# Editing an antibody Fv against a transposase InsH N-terminal domain

The target is a transposase InsH N-terminal domain-containing protein from Cytophagales: MDPVVFFKLVLVGYLENITNDRRLLEHCAMRLDLLYFLGYELDEALPWHSTVSRTRQLYPATVFEQLFDRVFGLCVQQGLVAGL

The starting Fv, VH and VL: VH: DVQLQESGPSLVKPSQTLSLTCSVTGDSLSFDLWSWIRKFPGNRLEYMGYVFLLGVTNYNPSLKSRISITRDTSKNQYYLDLNSVTTEDTATYYCANLSRGYWGQGTLVTVSA VL: DIVLTQSPATLSVTPGNSVSLSCRASQSISNYLHWYQQKSHESPRLLIKAASTLASGIPSRFSGSGSGTDFTLSINSVETEDFGMYFCQQAYTLPLTFGGGTKLEIK

Here is the predicted structure of the unmutated complex.
């Protein structure tokens, strides 16, 4: 699976609190802004949830934790997330 | 097709900094892990670290404060700096995208006085 | 660090025969194991990802099996271009680690 698409999907799931790959893909398919972000045309099929799941297995869990911590830190730094 | 190419000096003196460049063609550095791996005499492979988006890095603890990996997406390049080298750092150095199985051809770096 | 132990260190085979290469992890790594081939004077080539998934462009005579701690790379009907070094690599925890390799050579 294309890593650009994969990590963009992972980020959408993190930012929108969607932990299920099937729900995540269904959600993205209904959102024109997310299709544009992912680089998909309206008539293009998103990856299967099993393809996303297998792609996750190429990366240690720490990779995702580091990414999420960095994204959260940037959001706090820019005032997008007011404290707790 | 994606190609990775290492460049830099083949000979470095002890205590100096080893600096290498990986040039990537056929794909963007965006949104994946871009790694440095080295192969010692005797065929032992060692993961050195990676650079990722948003300034995220990971370094092998065996290299801790000696290693820095950076990137320049405008040049589609990423870099290795290994400080305070010794003769034990003599190895073939590879840049690699391990998730997709892309490797450079490797460059032998010898550390000697 | 997760230690990957490959065996045998050297495997001699006549072309046309089948072989199996072993990789054993010091702790469970689920299926987070990859197999690479490296021929003399070449860079490593990804063969198998996630223990059993054939990488793009790799001949079907290569296959991978196992999970947890015990993993096997199988080559059905070895061809002359298959001789070289084979490495396993775990992607379960950081730092990423490699096995010591198995040399596949002509008998």
């Amino acid at each position: 699976m294309d890593p650009v698409v994969f990590f963009k999907l992972v980020l959408v799931g993190y930012l929108e609190n969607i932990t299920n790959d099937r729900r995540l893909l269904e959600h993205c398919a209904m959102r024109l802004d997310l299709l544009y972000f992912l680089g998909y045309e309206l008539d293009e099929a998103l990856p299967w949830h099993s393809t996303v799941s297998r792609t996750r297995q190429l990366y240690p869990a720490t990779v995702f934790e580091q990414l999420f911590d960095r994204v959260f830190g940037l959001c706090v730094q820019q005032g997008l997330v007011a404290g707790l | 097709d994606v190609q990775l190419q290492e460049s830099g000096p083949s000979l470095v003196k002890p205590s100096q900094t080893l600096s290498l460049t990986c040039s990537v063609t056929g794909d963007s550095l965006s949104f994946d892990l871009w790694s440095w791996i080295r192969k010692f005499p005797g065929n032992r492979l060692e993961y050195m670290g990676y650079v990722f988006l948003l300034g995220v890095t990971n370094y092998n603890p065996s290299l801790k404060s000696r290693i820095s990996i950076t990137r320049d997406t405008s040049k589609n390049q990423y870099y290795l700096d290994l400080n305070s080298v010794t003769t034990e750092d003599t190895a073939t150095y590879y840049c690699a995208n391990l998730s997709r199985g892309y490797w450079g051809q490797g460059t032998l770096v010898t550390v000697s006085a | 660090d997760i230690v990957l132990t490959q065996s045998p260190a050297t495997l001699s085979v006549t072309p046309g025969n089948s072989v199996s290469l072993s990789c054993r992890a010091s702790q469970s790594i689920s299926n987070y194991l990859h197999w690479y081939q490296q021929k003399s004077h070449e860079s490593p080539r990804l063969l198998i990802k996630a223990a059993s998934t054939l990488a793009s462009g790799i001949p079907s005579r290569f296959s991978g099996s196992g999970s947890g701690t015990d993993f096997t790379l199988s080559i059905n009907s070895v061809e002359t271009e298959d001789f070289g070094m084979y490495f396993c690599q775990q992607a379960y925890t950081l730092p990423l680690t490699f096995g010591g390799g198995t040399k596949l050579e002509i008998k």

The site is mostly helical. VH CDR-H2 lies along target V63, Q66, L67, R70 and L74, while CDR-H1 and CDR-H3 reach target P3 and Y59. VL covers target Q57, L58, P60 and T62. Numbering is sequential along each chain, not by an antibody scheme.

All structures and effects here are computational predictions, and none has been measured. Each variant is built on and compared with the parent, meaning the best design so far.

## The site around target Y59 and its edges

The VH D32N plus VL N31Y/T93E variant is predicted to engage the target far less strongly than the parent. In the parent, VH D32 hydrogen bonds to target Y59, VL N31 hydrogen bonds to target Q57, and VL T93 grazes target P60. The variant cannot be placed reliably on the target. Disturbing both bonds may be the cause, but the edits cannot be separated.

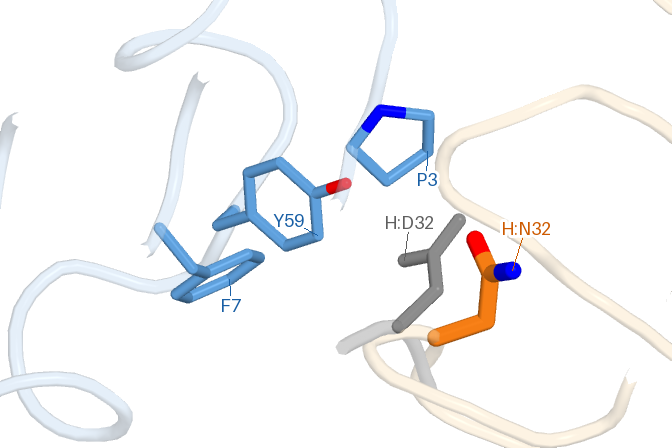
VH D32N near target P3, F7 and Y59, with the old side chain gray, the new one orange and target residues blue. Here and below, any dashes link polar atoms that lie close in one sampled model; the text goes by what most predictions agree on, which may be fewer bonds.

With VH D32G/L54M plus VL A91T, predicted binding barely changes. Glycine gives up the bond to target Y59. However, VH M54 keeps the backbone bond to target R70 and extends its hydrophobic contacts to L67 and V71, while VL T91 bonds to the target Q57 backbone. Gains and losses may cancel, and the parent stays.

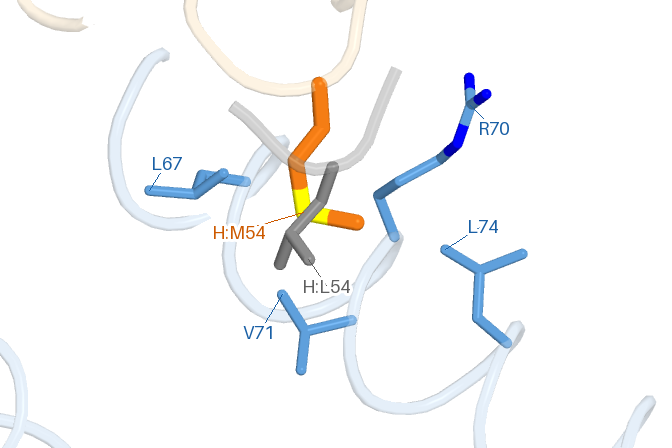
VH L54M beside target L67, R70, V71 and L74.

VL T53W should bind more strongly than the parent, according to the prediction. The threonine in CDR-L2 has no consistent target contact, whereas tryptophan reaches target R54. A broad aromatic ring suits arginine's long chain and flat charged end, which probably explains the gain. This single edit is carried forward.

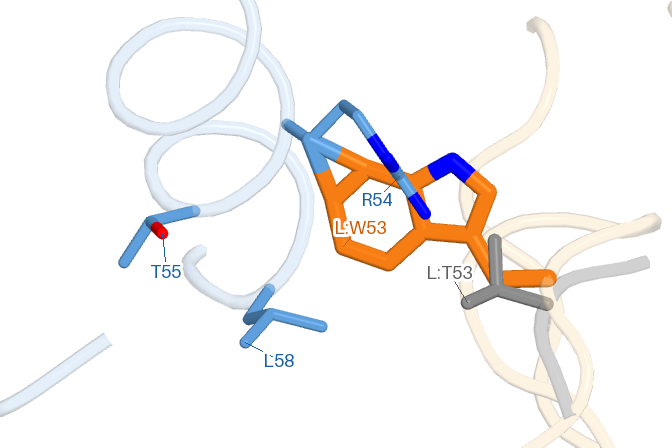
VL T53W with target R54, T55 and L58.

## CDR-H2 and the loops around it

When VH S30F/V56T and VL Y92V go in, predicted affinity falls. VH V56 lies against target Q66 and R70, but the more polar threonine keeps only R70. VH F30 finds no lasting contact, and VL 92 skims target P60 and A61 either way. VH Y50 gains contact with Q66, so the cause of the drop is unclear.

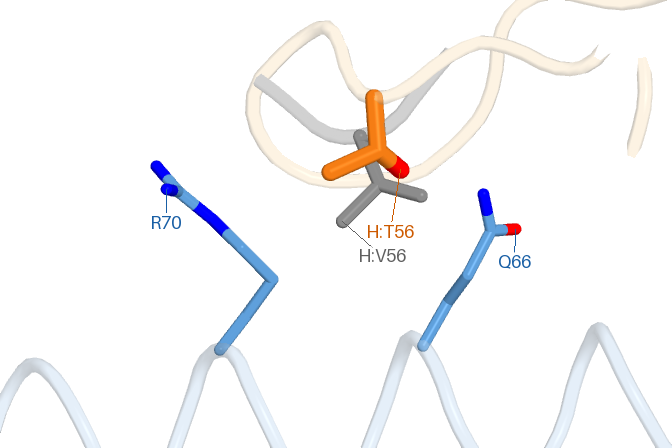
VH V56T beside target Q66 and R70.

VH D32E plus VL N31L/Y92Q weakens predicted binding. Glutamate keeps the aspartate's contact with target P3 and its bond to Y59, and VL 92 stays peripheral. The clearest loss is at VL 31, where leucine touches target Q57 but cannot hydrogen bond to it. That is only a candidate explanation, with three edits in play.

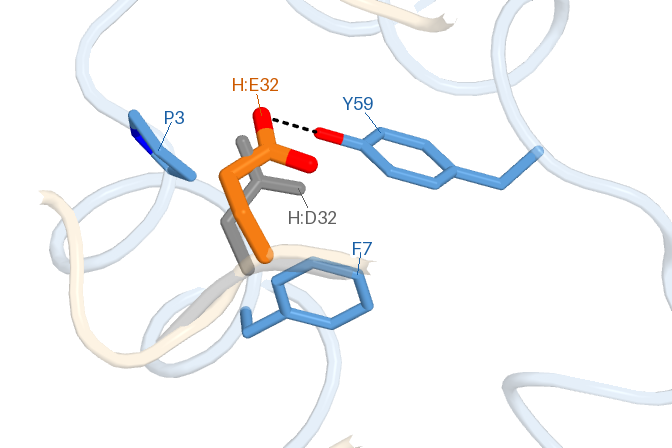
VH D32E near target P3, F7 and Y59.

For VH D32N/L54R plus VL Y32S, the model expects binding to fall. VH N32 loses target Y59. VH R54 loses target L74 and the backbone bond to R70, and puts a positive charge beside that arginine, which is probably unfavorable. VL S32 trades the ring's contact with target Q57 for a bond to its backbone, apparently not enough to compensate.

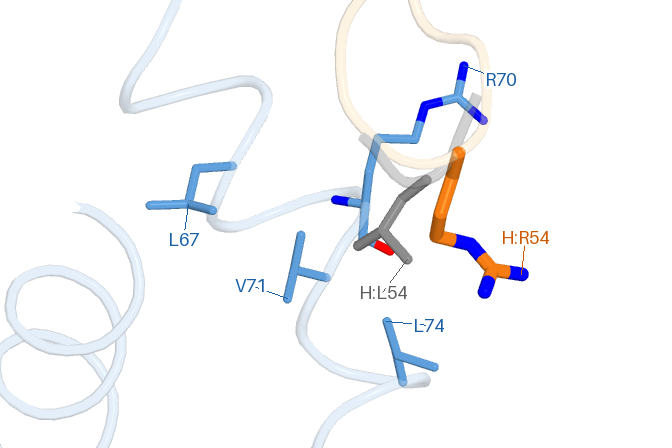
VH L54R with target L67, R70, V71 and L74.

The VH L54I/S99V plus VL K49G variant is modelled as engaging less strongly than the parent. VH I54 shifts from target R70 and L74 to L67. VH V99 lacks the hydroxyl that bonded to target Y59, and VL G49 gives up most of the lysine's contact with target L58. Any of these could contribute.

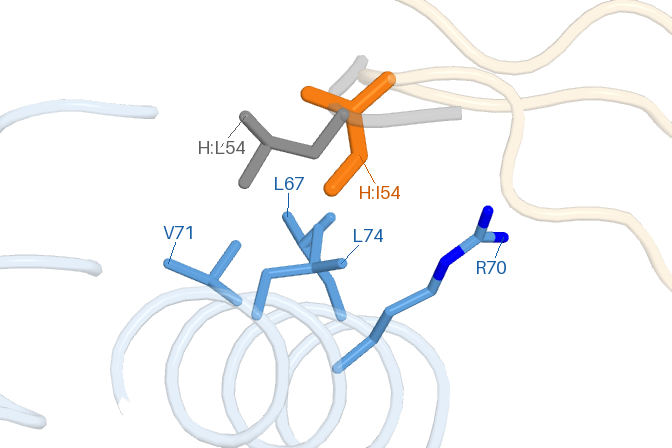
VH L54I with target L67, R70, V71 and L74.

With VH L53Y plus VL Y92F, the prediction shows no real change. The tyrosine at VH 53 only brushes target L67, which leucine contacted more fully. VL 92 remains marginal to target P60 and A61, so its hydroxyl seems dispensable. The parent is kept.

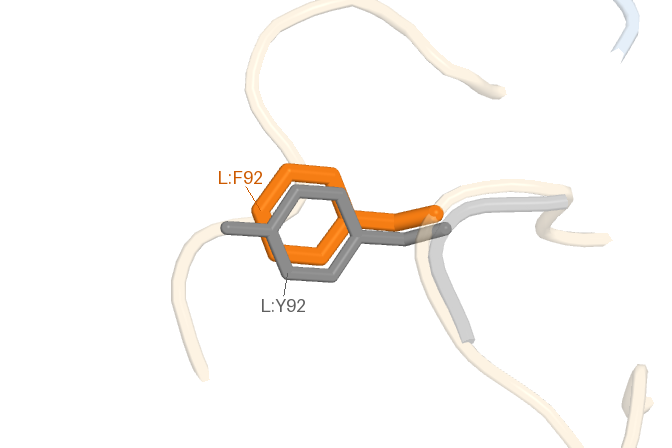
VL Y92F, with no target residue near enough to be drawn.

VH L54T is expected to bind far more weakly than the parent. Leucine here contacts target R70 and L74 and makes a backbone bond to R70, while the threonine variant yields no dependable placement. This edit stands alone, so the position clearly matters in the model. Threonine is short, polar and branched next to the backbone, as isoleucine is also branched. With methionine tolerated in combination, I infer a preference for a longer hydrophobic side chain without that branch.

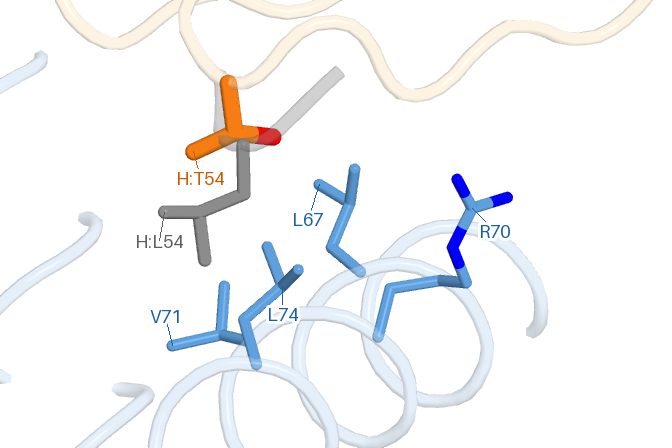
VH L54T beside target L67, R70, V71 and L74.

## Polar contacts at target Q57, Q66 and R70

Once VH T57I and VL A91S are introduced, predicted affinity rises. VH 57 goes from a glancing contact with target Q66 to a backbone hydrogen bond, so isoleucine may help by positioning the loop. Serine adds a hydroxyl that alanine lacks and bonds to the target Q57 backbone, while VL A50 and L96 pick up target Q57 and P60. Neither edit can be credited alone, and both are carried forward.

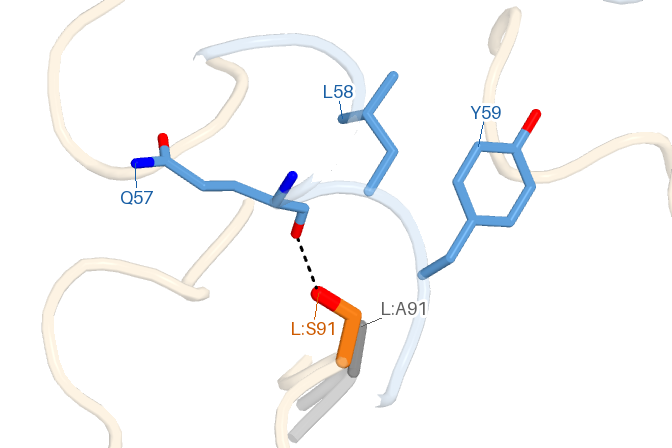
VL A91S with target Q57, L58 and Y59.

VH V56D/R100E plus VL Y32H strengthens predicted binding. Where valine only lay against target Q66 and R70, VH D56 forms a salt bridge with R70. VH E100 and VL H32 keep their predecessors' contacts with target P3 and Q57, respectively. The charge pair is the likeliest explanation, though it is not isolated. The gain comes even as VH L54 loses target L74 and its backbone bond to R70, so those contacts are not indispensable. This variant becomes the parent.

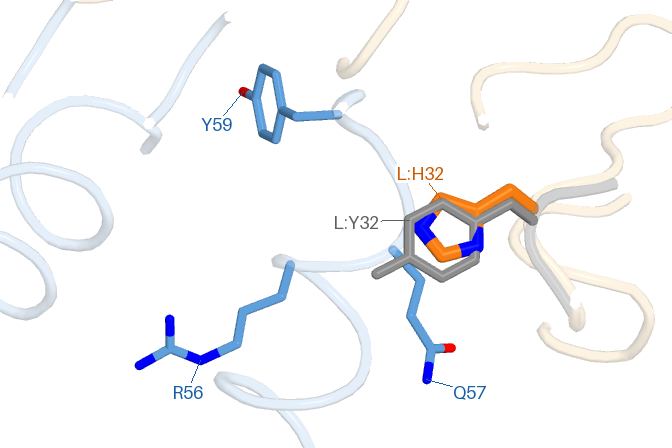
VL Y32H near target R56, Q57 and Y59.

## The rim of the interface

For VH F31N plus VL N31S, the model expects binding to hold. Asparagine at VH 31 still contacts target V4, so the ring seems unnecessary. VL S31 loses the bond to target Q57, while VL A50 gains contact there. That bond looks expendable in this parent, which cautions against blaming the earlier drops on it. Neither edit is kept.

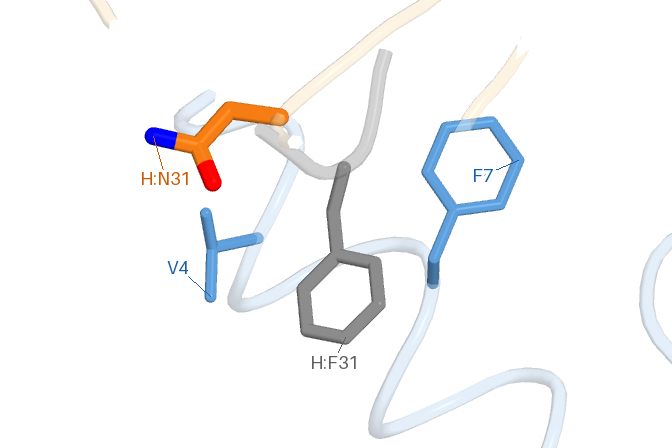
VH F31N beside target V4 and F7.

The VH L53I variant is predicted to engage about as strongly as the parent. Isoleucine keeps target L67 but loses R70, and VH F52 regains L67. The bond from VL N31 to target Q57 also disappears, again at no evident cost. The parent stays.

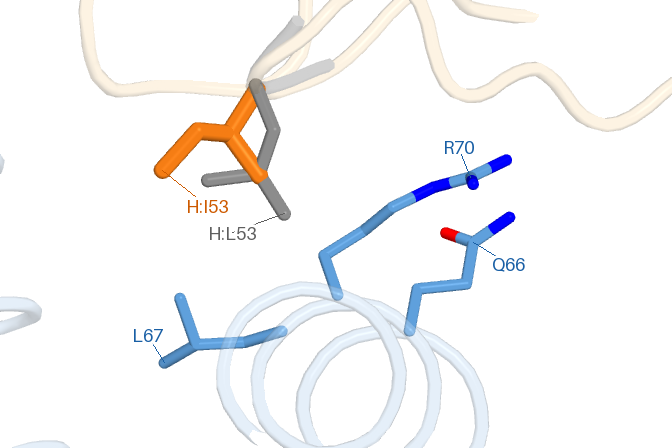
VH L53I with target Q66, L67 and R70.

With VH L29I, computed binding is essentially level. Neither side chain makes a consistent target contact. Some contacts shift elsewhere, including VH L53 losing target L67 and R70, without changing the outcome. The edit is not retained.

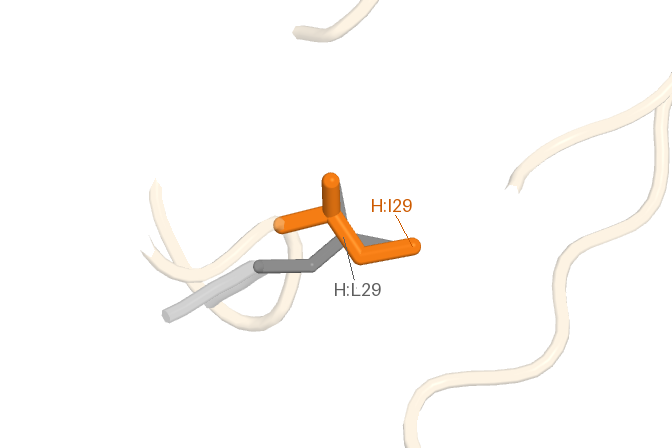
VH L29I, with no target residue close enough to show.

VH E100M is expected to bind on par with the parent. Methionine rests against target P3 just as glutamate does, so a negative charge seems unnecessary here. That makes the charge of VH R100E a less likely source of the earlier gain. The parent keeps its glutamate.

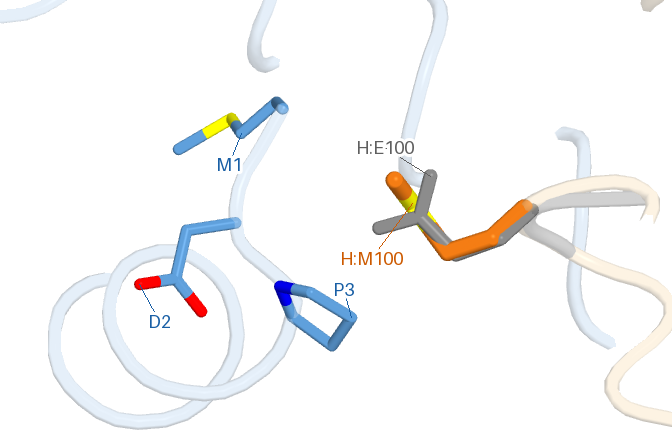
VH E100M near target M1, D2 and P3.

## What this target wants

The best design carries VH V56D/T57I/R100E and VL Y32H/T53W/A91S. It is predicted to bind far better than the start, with moderate confidence in the modelled interface.

Its sequence: VH: DVQLQESGPSLVKPSQTLSLTCSVTGDSLSFDLWSWIRKFPGNRLEYMGYVFLLGDINYNPSLKSRISITRDTSKNQYYLDLNSVTTEDTATYYCANLSEGYWGQGTLVTVSA VL: DIVLTQSPATLSVTPGNSVSLSCRASQSISNHLHWYQQKSHESPRLLIKAASWLASGIPSRFSGSGSGTDFTLSINSVETEDFGMYFCQQSYTLPLTFGGGTKLEIK

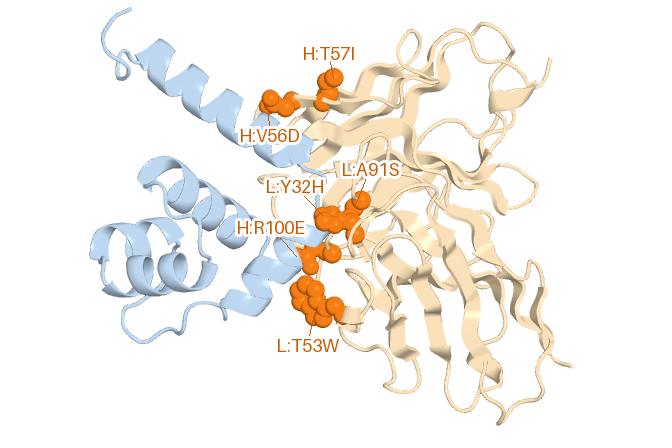
The whole final complex, target pale blue and binder pale orange, with side chains that differ from the start as orange spheres.

The predictions favor a large aromatic at VL 53 against target T51 and R54, and leucine, or possibly methionine, at VH 54. These two positions have the clearest single-edit evidence. From combined edits, they favor an acid at VH 56 facing target R70, isoleucine at VH 57 by target Q66, and a small hydroxyl at VL 91 for the target Q57 backbone.

The best design also keeps VH D32 and S99 bonded to target Y59, and VH L33, Y50 and F52 around target V63, though none of these is tested alone. VH 29, 31, 53 and 100 tolerate the substitutions tried. The predictions argue most strongly against threonine at VH 54. Arginine or isoleucine there, and asparagine at VH 32, appear only in variants with weaker predicted binding and are also best avoided.